# Substitutions in a minibinder against a Ureibacillus core-binding domain protein

The target is a core-binding (CB) domain-containing protein from Ureibacillus.

Target sequence: MILNKTSEQQALALSYEKVMQELSGYWKNDQWDPLDCPLYKKGAKIKKQSIKFKDTLNPRIKNELKYYFFKRLTNSEINMVTVWSNSSAINRLQDFILRFYSDIGSILDIPYEKFSIHYKTYLLEHGKSNFTVKGYLQLYNRIYSFFLDWYDQRQETEKDIWDVRKLDIDYNNSSYSYVINFTSIPMPFRNLAKRYIQKRVLIQESLSWGSAIQTMAKLQEFFKYIYKLFIAK

Starting binder sequence: MTFDDLLRDFARENPDFSDEQIRELARFFNEYAEASRAFFSEDMTPADALAAARRLERAEDDIDFEAFEKFLFFVLREMKRR

Here is the predicted structure of the unmutated complex.
Amino acid sequence: MILNKTSEQQALALSYEKVMQELSGYWKNDQWDPLDCPLYKKGAKIKKQSIKFKDTLNPRIKNELKYYFFKRLTNSEINMVTVWSNSSAINRLQDFILRFYSDIGSILDIPYEKFSIHYKTYLLEHGKSNFTVKGYLQLYNRIYSFFLDWYDQRQETEKDIWDVRKLDIDYNNSSYSYVINFTSIPMPFRNLAKRYIQKRVLIQESLSWGSAIQTMAKLQEFFKYIYKLFIAK
Amino acid sequence: MTFDDLLRDFARENPDFSDEQIRELARFFNEYAEASRAFFSEDMTPADALAAARRLERAEDDIDFEAFEKFLFFVLREMKRR
């Protein structure tokens, strides 16, 4: 872990360089007029107000915000109607960062819990309803989670949630069961469970992805029992 | 039932495993438990955390997953008997 510190810093720098390289043309602008957007379809019912990225915002944070929306829009994970309808939430998040976190270089620089509590308090003090606060916090959560994953340079097999589509193996696409979540395994045994699944599925290829998903329930049961025998009493 | 009881019963049902293989499996779970317990200590220092991480990593590299798998299914079966 200490021996990998420089490698992590280099990987983070390379991931950010990719953000900068992919943001081009319209998406690099500080103002996104919905009618000029490459994804705009004539006749769409979209709020006409532009999304603006504030000039005084730290450029790296600004580019992270742009990249989040750019990537999800171009991957068809969110549509223009939703994004431009959230212009107030996007603007408020920037104002909050400018006021209280102007010196950070990444959305990830502030612990999630600290930022969330502070932002919630700020929104309530500015008269936002609990319903609106939930929506604004959810935007922050989605941006934070996106970059947590984006900057995570660990091989997929070192992560806590594995997506088979990133693992370069054959799998049955018809079930749409793409994910194994190791957080169901007691933390002391989580890496062991990962190495077991890695061995059987990726190295030996003696267990299919679908069977591995079913095996996770058995691993959870086994490790909870072993945990009680050794650790919890 | 203790972990030692489970291992003893496992060895009896799997005579193809040598005494050394059984001892290695026992060593693995004991070392893994020790390192994991340190991980949950309230007084963990950075040095203790690094030491625990290296012990877990070494244990993960050394394990015989074929023996591990057979033990895993044996334990699950024994849990159903209870």

All structures are computed, and every effect comes from comparing predicted interfaces rather than from measurement.

## Round 1

The starting binder, the initial parent sequence, receives p.Phe68Ile, p.Phe71Gly and p.Arg82Phe. Phe68 lies against target Leu192, Tyr196, Phe222 and Phe223, Phe71 meets target Phe222, and Arg82 hydrogen-bonds to target Tyr225.

Predicted affinity falls sharply, and the variant is discarded. No reliable binding arrangement emerges, possibly because aromatic packing is lost and glycine weakens the binder's fourth helix.

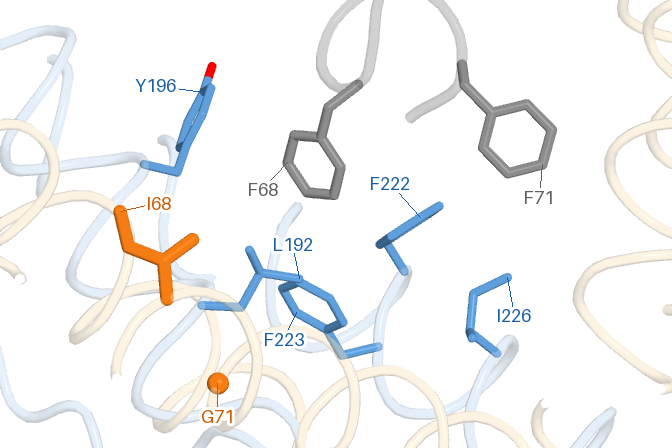
Substitutions p.Phe68Ile and p.Phe71Gly are overlaid on the parent pose near target Tyr196 and Phe222, with old side chains gray, new ones orange and target residues blue. These views use one predicted model apiece and draw its polar contacts as dashes; the text goes by what most predictions agree on, which may be fewer bonds.

## Round 2

The substitutions are p.Met1Trp, p.Leu72Met and p.Met79Tyr. Met1 grazes target Leu229, while Leu72 and Met79 rest on target Phe222 and Tyr225, respectively.

Predicted affinity is essentially unchanged, so the parent sequence stays. Met72 additionally reaches target Leu219, Tyr79 keeps the same partner and Trp1 remains peripheral. Binder Ile63 loses target Leu192, perhaps offsetting any gain.

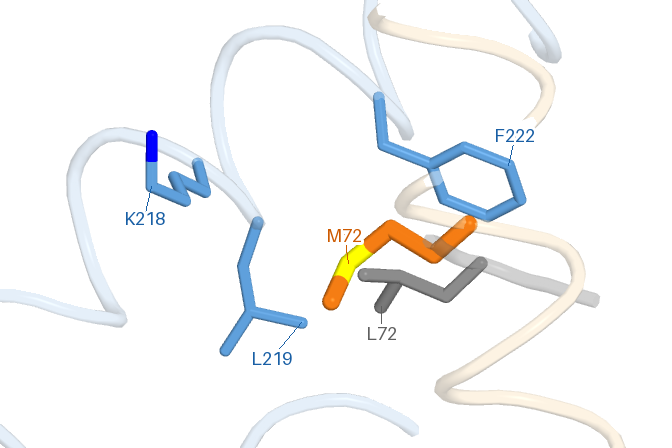
Substitution p.Leu72Met is shown with target Lys218, Leu219 and Phe222.

## Round 3

This round combines p.Leu6Val, p.Ala33Lys, p.Leu72Asp and p.Phe73Tyr. Leu6, Ala33 and Leu72 contact target Tyr225, Phe230 and Phe222, respectively; Phe73 brushes target Lys218.

A steep fall in predicted affinity rules out the set. The binder cannot be placed confidently, plausibly because burying charges at positions 33 and 72 against nonpolar rings is costly.

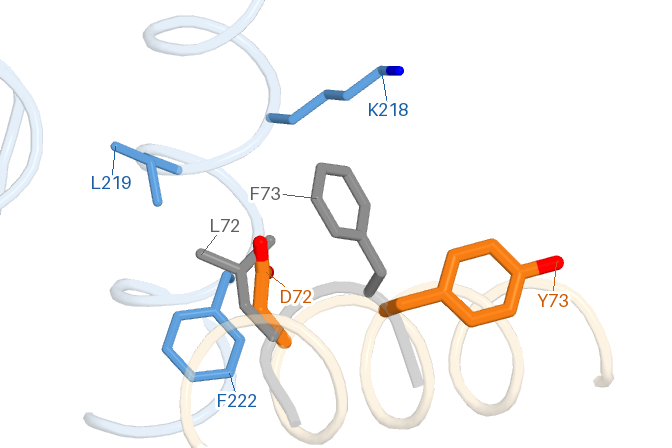
Substitutions p.Leu72Asp and p.Phe73Tyr appear beside target Lys218, Leu219 and Phe222.

## Round 4

The variant carries p.Phe28His, p.Phe40Leu, p.Leu72Trp and p.Leu76Ala. Phe28 touches target Leu192, and Phe40 target Met187 and Pro188. Both leucines meet target Phe222, with Leu76 extending to target Lys218 and Glu221.

Predicted affinity falls, and nothing is retained. Trp72 spreads across target Tyr196, Leu219, Phe222 and Phe223, but binder Phe68 loses Tyr196 and Phe223, suggesting competition for space. His28 has no consistent partner, and Ala76 keeps only Lys218.

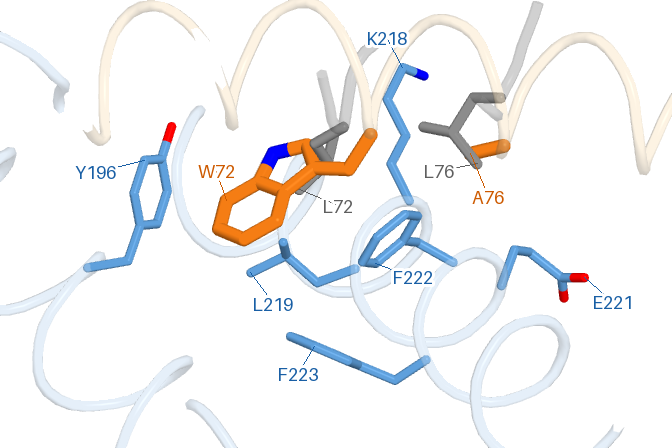
Substitutions p.Leu72Trp and p.Leu76Ala are drawn with target Tyr196, Lys218, Phe222 and Phe223.

## Round 5

Next come p.Ala33Pro, p.Phe39Tyr and p.Phe68Tyr. Ala33 contacts target Phe230, Phe39 meets target Met187, and Phe68 sits among target Leu192, Tyr196, Phe222 and Phe223.

The set is rejected as predicted affinity falls markedly. Pro33 touches target Phe189 instead, Tyr39 disengages and Tyr68 loses Phe222. Proline may distort the binder's second helix, and a hydroxyl may suit the nonpolar surroundings of position 68 poorly.

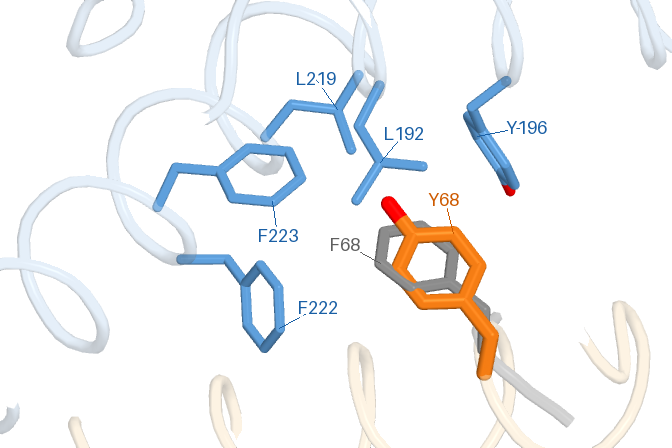
Substitution p.Phe68Tyr appears among target Leu192, Tyr196, Phe222 and Phe223.

## Round 6

The parent sequence receives p.Phe28Asp, p.Arg54Trp and p.Leu76Tyr. Phe28 rests on target Leu192, Arg54 has no stable target partner, and Leu76 contacts target Lys218, Glu221 and Phe222.

Predicted affinity falls, leaving the parent in place. The binder shifts, with Trp54 reaching target Ala11, Asp152, Gln153 and Arg154 and hydrogen-bonding to Asp152. Asp28 disengages and Tyr76 loses Phe222, so the new contacts apparently fail to replace the original hydrophobic packing.

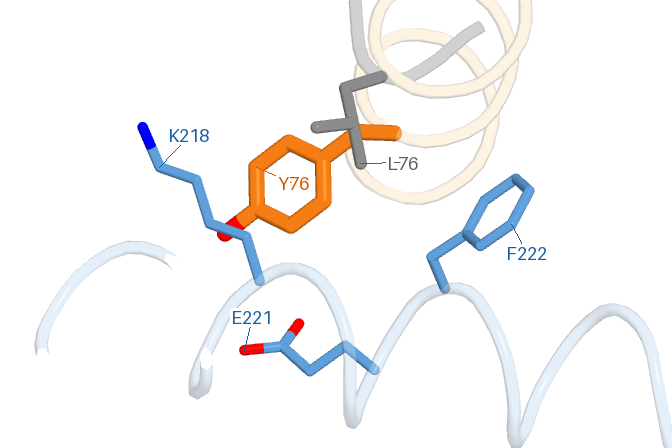
Substitution p.Leu76Tyr is shown beside target Lys218, Glu221 and Phe222.

## Round 7

Here the substitutions are p.Phe3Met, p.Glu60Ser and p.Leu76Asp. Phe3 touches target Phe230, Glu60 lies along target Asn191 and Arg195, and Leu76 spans target Lys218, Glu221 and Phe222.

With a fall in predicted affinity, the variant is dropped. Asp76 forms a salt bridge with Lys218 but loses Phe222 and sits near the similarly charged Glu221, probably an unfavorable trade. Ser60 makes only glancing contact, although Met3 adds target Ile226.

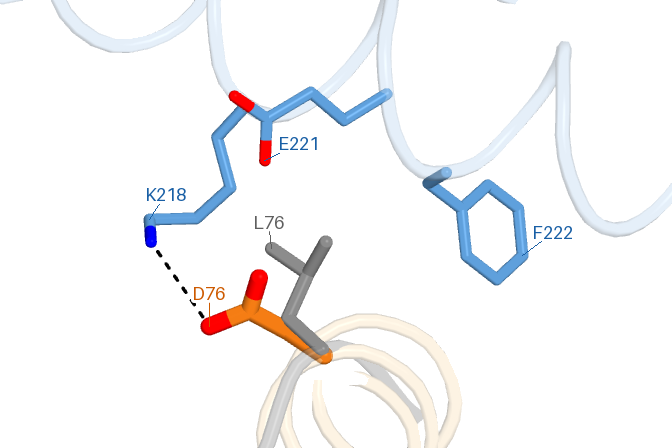
Substitution p.Leu76Asp is drawn with target Lys218, Glu221 and Phe222.

## Round 8

This variant combines p.Phe40Lys, p.Phe68Glu and p.Phe73His. Phe40 covers target Met187 and Pro188, Phe68 occupies the hydrophobic patch around target Phe222, and Phe73 skims target Lys218.

Predicted affinity falls steeply, and the parent sequence stands. No dependable complex is modelled. A carboxylate in the hydrophobic site of position 68 is a likely contributor, though its effect is not isolated.

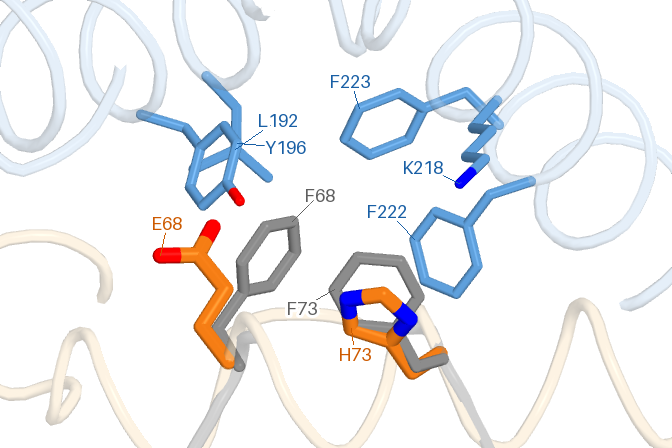
Substitutions p.Phe68Glu and p.Phe73His are overlaid on the parent pose near target Tyr196, Lys218 and Phe222.

## Round 9

Substitutions p.Phe68Leu, p.Leu72Gln and p.Leu76His alter successive turns of the binder's fourth helix. All three original residues contact target Phe222.

The result is a large fall in predicted affinity, and none is kept. The binder's placement is uncertain; smaller or more polar side chains probably erode the continuous hydrophobic face of this helix.

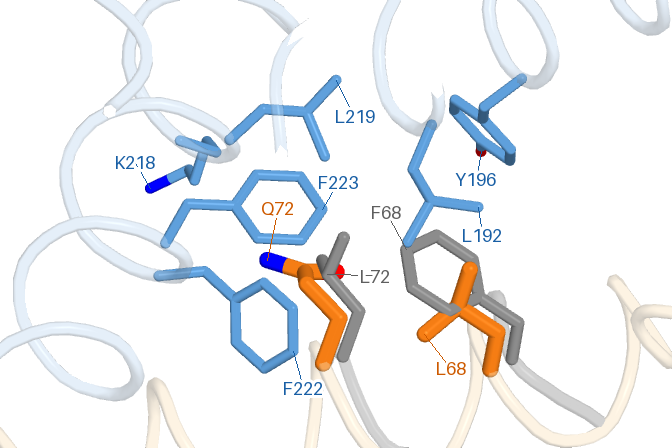
Substitutions p.Phe68Leu and p.Leu72Gln appear with target Tyr196, Leu219, Phe222 and Phe223.

## Round 10

The binder's second helix receives p.Tyr32Phe, p.Ser36Met and p.Arg37Ala. Tyr32 touches target Phe189 and Leu192 and hydrogen-bonds to the backbone of target Pro188, which Ser36 also contacts. Arg37 hydrogen-bonds to the backbone of target Phe230.

Predicted affinity falls, so the set is discarded. Phe32 and Met36 both reach target Tyr227, but those hydrogen bonds disappear and binder Phe40 leaves target Met187 and Pro188. These losses may outweigh the added packing.

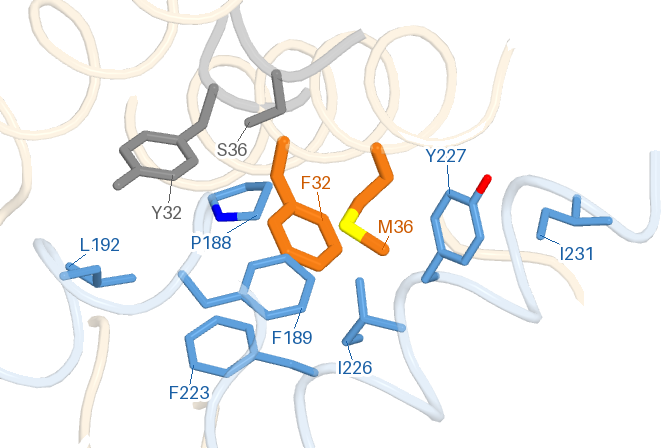
Substitutions p.Tyr32Phe and p.Ser36Met are shown with target Pro188, Phe189 and Tyr227.

## Round 11

The round introduces p.Phe29Met, p.Ser36Asn, p.Arg37Lys and p.Leu76Phe. Phe29 contacts target Phe222, Ile226 and Phe230, and Ser36 target Pro188. Arg37 bonds to the Phe230 backbone, while Leu76 meets target Lys218, Glu221 and Phe222.

Predicted affinity falls far below that of the parent sequence, which is retained. Asn36 gains a hydrogen bond to the Pro188 backbone, but Lys37 lacks the bond arginine makes. Neither Met29 nor Phe76 reaches Phe222, which may loosen the center of the interface.

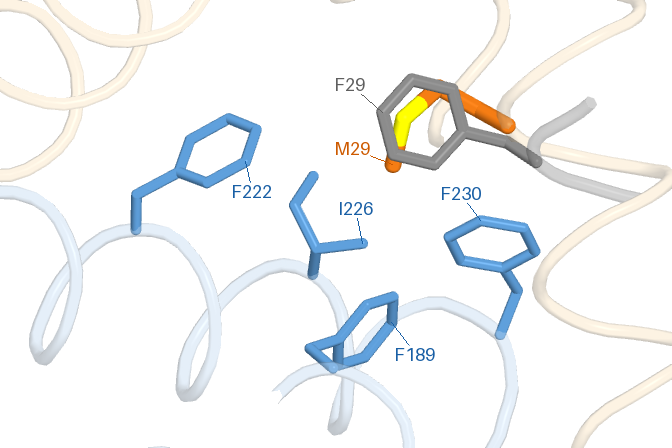
Substitution p.Phe29Met appears beside target Phe222, Ile226 and Phe230.

## Round 12

The substitutions are p.Tyr32Leu, p.Phe65Leu and p.Leu72Phe. Tyr32 engages target Pro188, Phe189 and Leu192; Phe65 lies across target Leu192, Arg195, Tyr196 and Lys199; Leu72 touches target Phe222.

Predicted affinity rises, and this variant becomes the parent sequence. Phe72 adds target Lys218 and Leu219, whereas Leu32 retains Pro188 and Phe189 without a hydrogen bond and Leu65 retains Arg195 and Lys199. Phenylalanine may fill the space at 72 with less crowding than tryptophan, although binder Phe68 still loses target Phe223 and no substitution is tested alone.

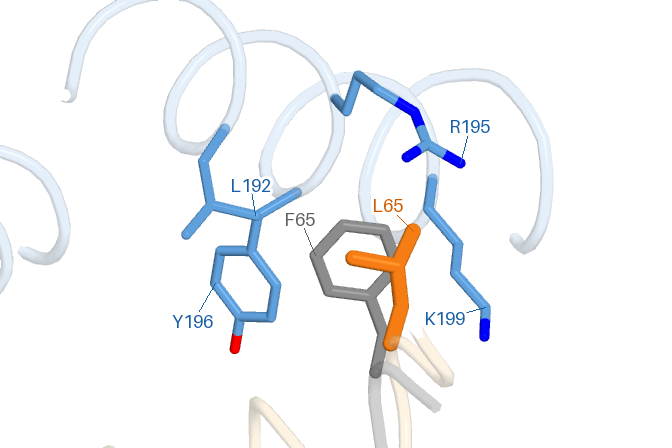
Substitution p.Phe65Leu is drawn with target Leu192, Arg195, Tyr196 and Lys199.

## Round 13

The new parent receives p.Phe29Trp, p.Ile63Trp and p.Arg82Ile. Phe29 contacts target Phe222, Ile226 and Phe230, Ile63 meets target Leu192, and Arg82 now only grazes target Tyr225.

A fall in predicted affinity excludes the set. Trp29 adds target Phe223, Trp63 keeps Leu192 and Ile82 makes no lasting contact. Binder Phe3 and Phe68 lose target Ile226 and Leu192, respectively, suggesting that the larger rings displace their neighbors.

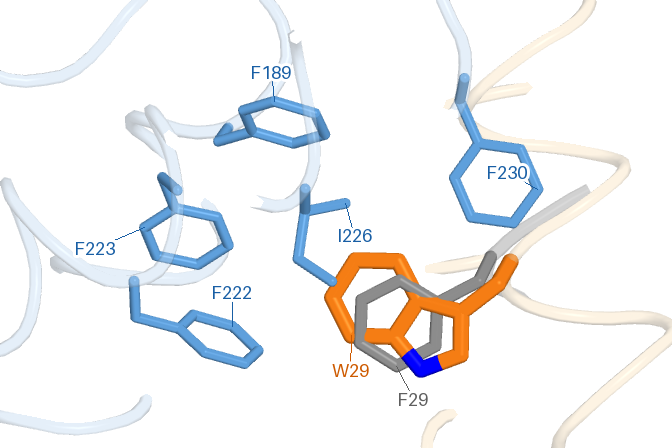
Substitution p.Phe29Trp is shown among target Phe222, Phe223, Ile226 and Phe230.

## Round 14

This round combines p.Ala11Val, p.Leu32Phe, p.Leu56Phe and p.Met79Ile. Ala11 has no regular target partner, Leu32 contacts target Pro188 and Phe189, Leu56 brushes Pro188, and Met79 meets target Glu221 and Tyr225.

All four enter the parent sequence, as predicted affinity rises. Phe32 extends to target Tyr227, Phe230 and Ile231, and Phe56 settles on Pro188; contacts at 11 and 79 are unchanged. Broader aromatic packing plausibly helps, although the fall with Phe32 in round 10 suggests that the accompanying residues matter.

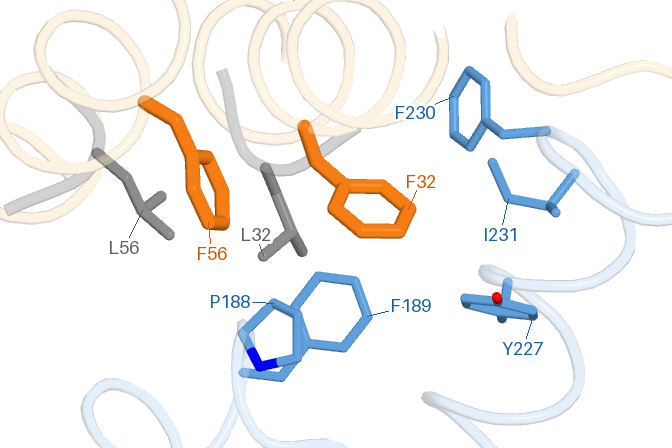
Substitutions p.Leu32Phe and p.Leu56Phe appear with target Pro188, Phe189, Tyr227 and Phe230.

## Round 15

The variant carries p.Phe32Trp, p.Leu65Ile and p.Lys80Glu. Phe32 bridges target Pro188 and Phe189 to target Tyr227, Phe230 and Ile231. Leu65 touches target Arg195 and Lys199, and Lys80 has no persistent target contact.

Predicted affinity falls, and the parent sequence is kept. Trp32 loses Ile231, Ile65 adds target Tyr196, and binder Glu60 loses a hydrogen bond to target Asn191. These mixed changes do not clearly explain the result.

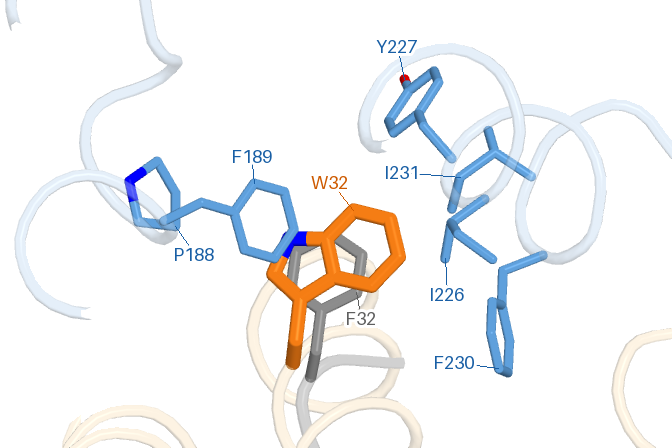
Substitution p.Phe32Trp is drawn beside target Pro188, Tyr227, Phe230 and Ile231.

## Round 16

Next are p.Phe28Tyr, p.Asp61Lys and p.Ile63Val. Phe28 contacts target Phe189 and Leu192, Asp61 skims target Arg195, and Ile63, in a binder loop, rests on Leu192.

A rise in predicted affinity carries all three forward. Tyr28 preserves the ring's packing, and Lys61 remains marginal. Val63 keeps Leu192 and gains a backbone hydrogen bond to Arg195, while binder Phe56 and Leu65 add target Phe189 and Tyr196, respectively. The loop may sit more snugly, but that bond also appears in round 15 and does not guarantee a gain.

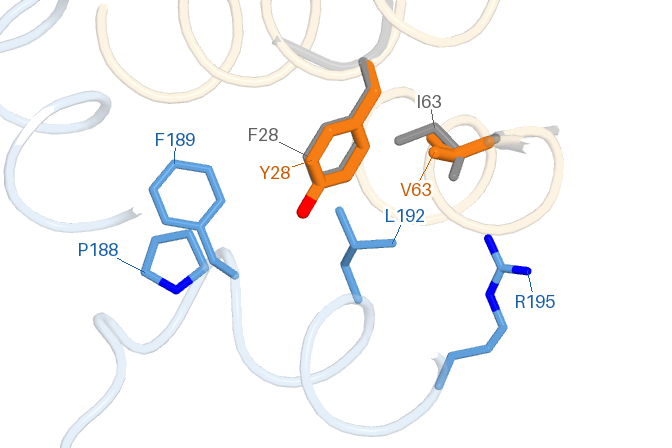
Substitutions p.Phe28Tyr and p.Ile63Val are shown with target Phe189, Leu192 and Arg195.

## Round 17

The parent sequence receives p.Leu65Arg, p.Glu69Asp and p.Val75Asn. Leu65 lies against target Arg195, Tyr196 and Lys199. Glu69 hydrogen-bonds to Tyr196 and forms a salt bridge with target Arg200, and Val75 contacts target Phe222 and Tyr225.

Predicted affinity falls sharply, and the set is rejected. No trustworthy pose results. Arg65 may be repelled by the basic target residues, Asp69 may be too short for its partners, and Asn75 would bring a polar group against aromatic rings.

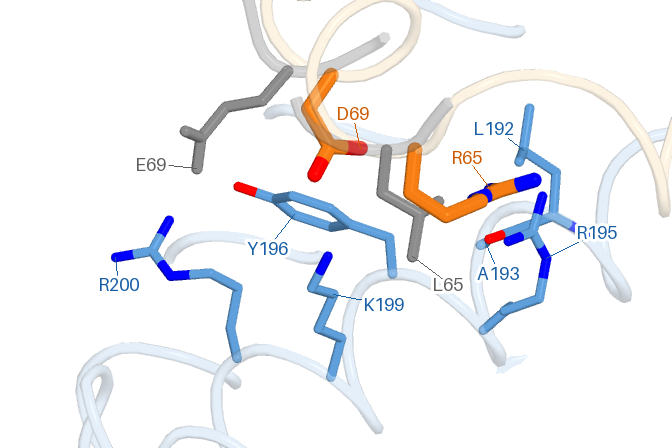
Substitutions p.Leu65Arg and p.Glu69Asp are overlaid on the parent pose near target Arg195, Tyr196, Lys199 and Arg200.

## Final design and target preferences

The best design is the round 16 variant, with predicted affinity far above the start. Its net substitutions are p.Ala11Val, p.Phe28Tyr, p.Tyr32Phe, p.Leu56Phe, p.Asp61Lys, p.Ile63Val, p.Phe65Leu, p.Leu72Phe and p.Met79Ile.

Final binder sequence: MTFDDLLRDFVRENPDFSDEQIRELARYFNEFAEASRAFFSEDMTPADALAAARRFERAEKDVDLEAFEKFFFFVLREIKRR

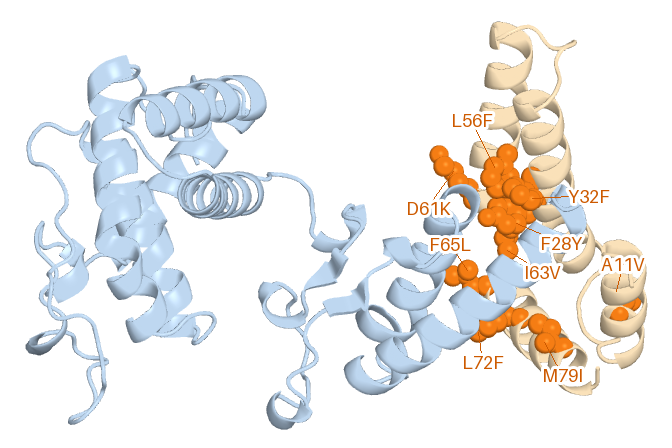
The final complex shows the target in pale blue and the binder in pale orange, with side chains that differ from the start as orange spheres.

Because substitutions always occur in groups, preferences at individual positions are inferences. The predictions favor a hydrophobic binder face around target Phe222, built from phenylalanines at 29, 68, 71 and 72 together with Val75 and Leu76. Every variant replacing Phe29, Phe68 or Leu76 has lower predicted affinity. A second aromatic group, binder Tyr28, Phe32 and Phe56, covers the region around target Pro188 and Phe189.

At the basic edge of the site, the predictions favor binder Glu60 and Glu69 paired with target Arg195 and Arg200, alongside aliphatic residues at binder positions 63 and 65. They disfavor charged or polar replacements in the hydrophobic center, proline or glycine in the contacting helices, and tryptophan at binder positions 29, 32 and 72, where phenylalanine appears to be large enough.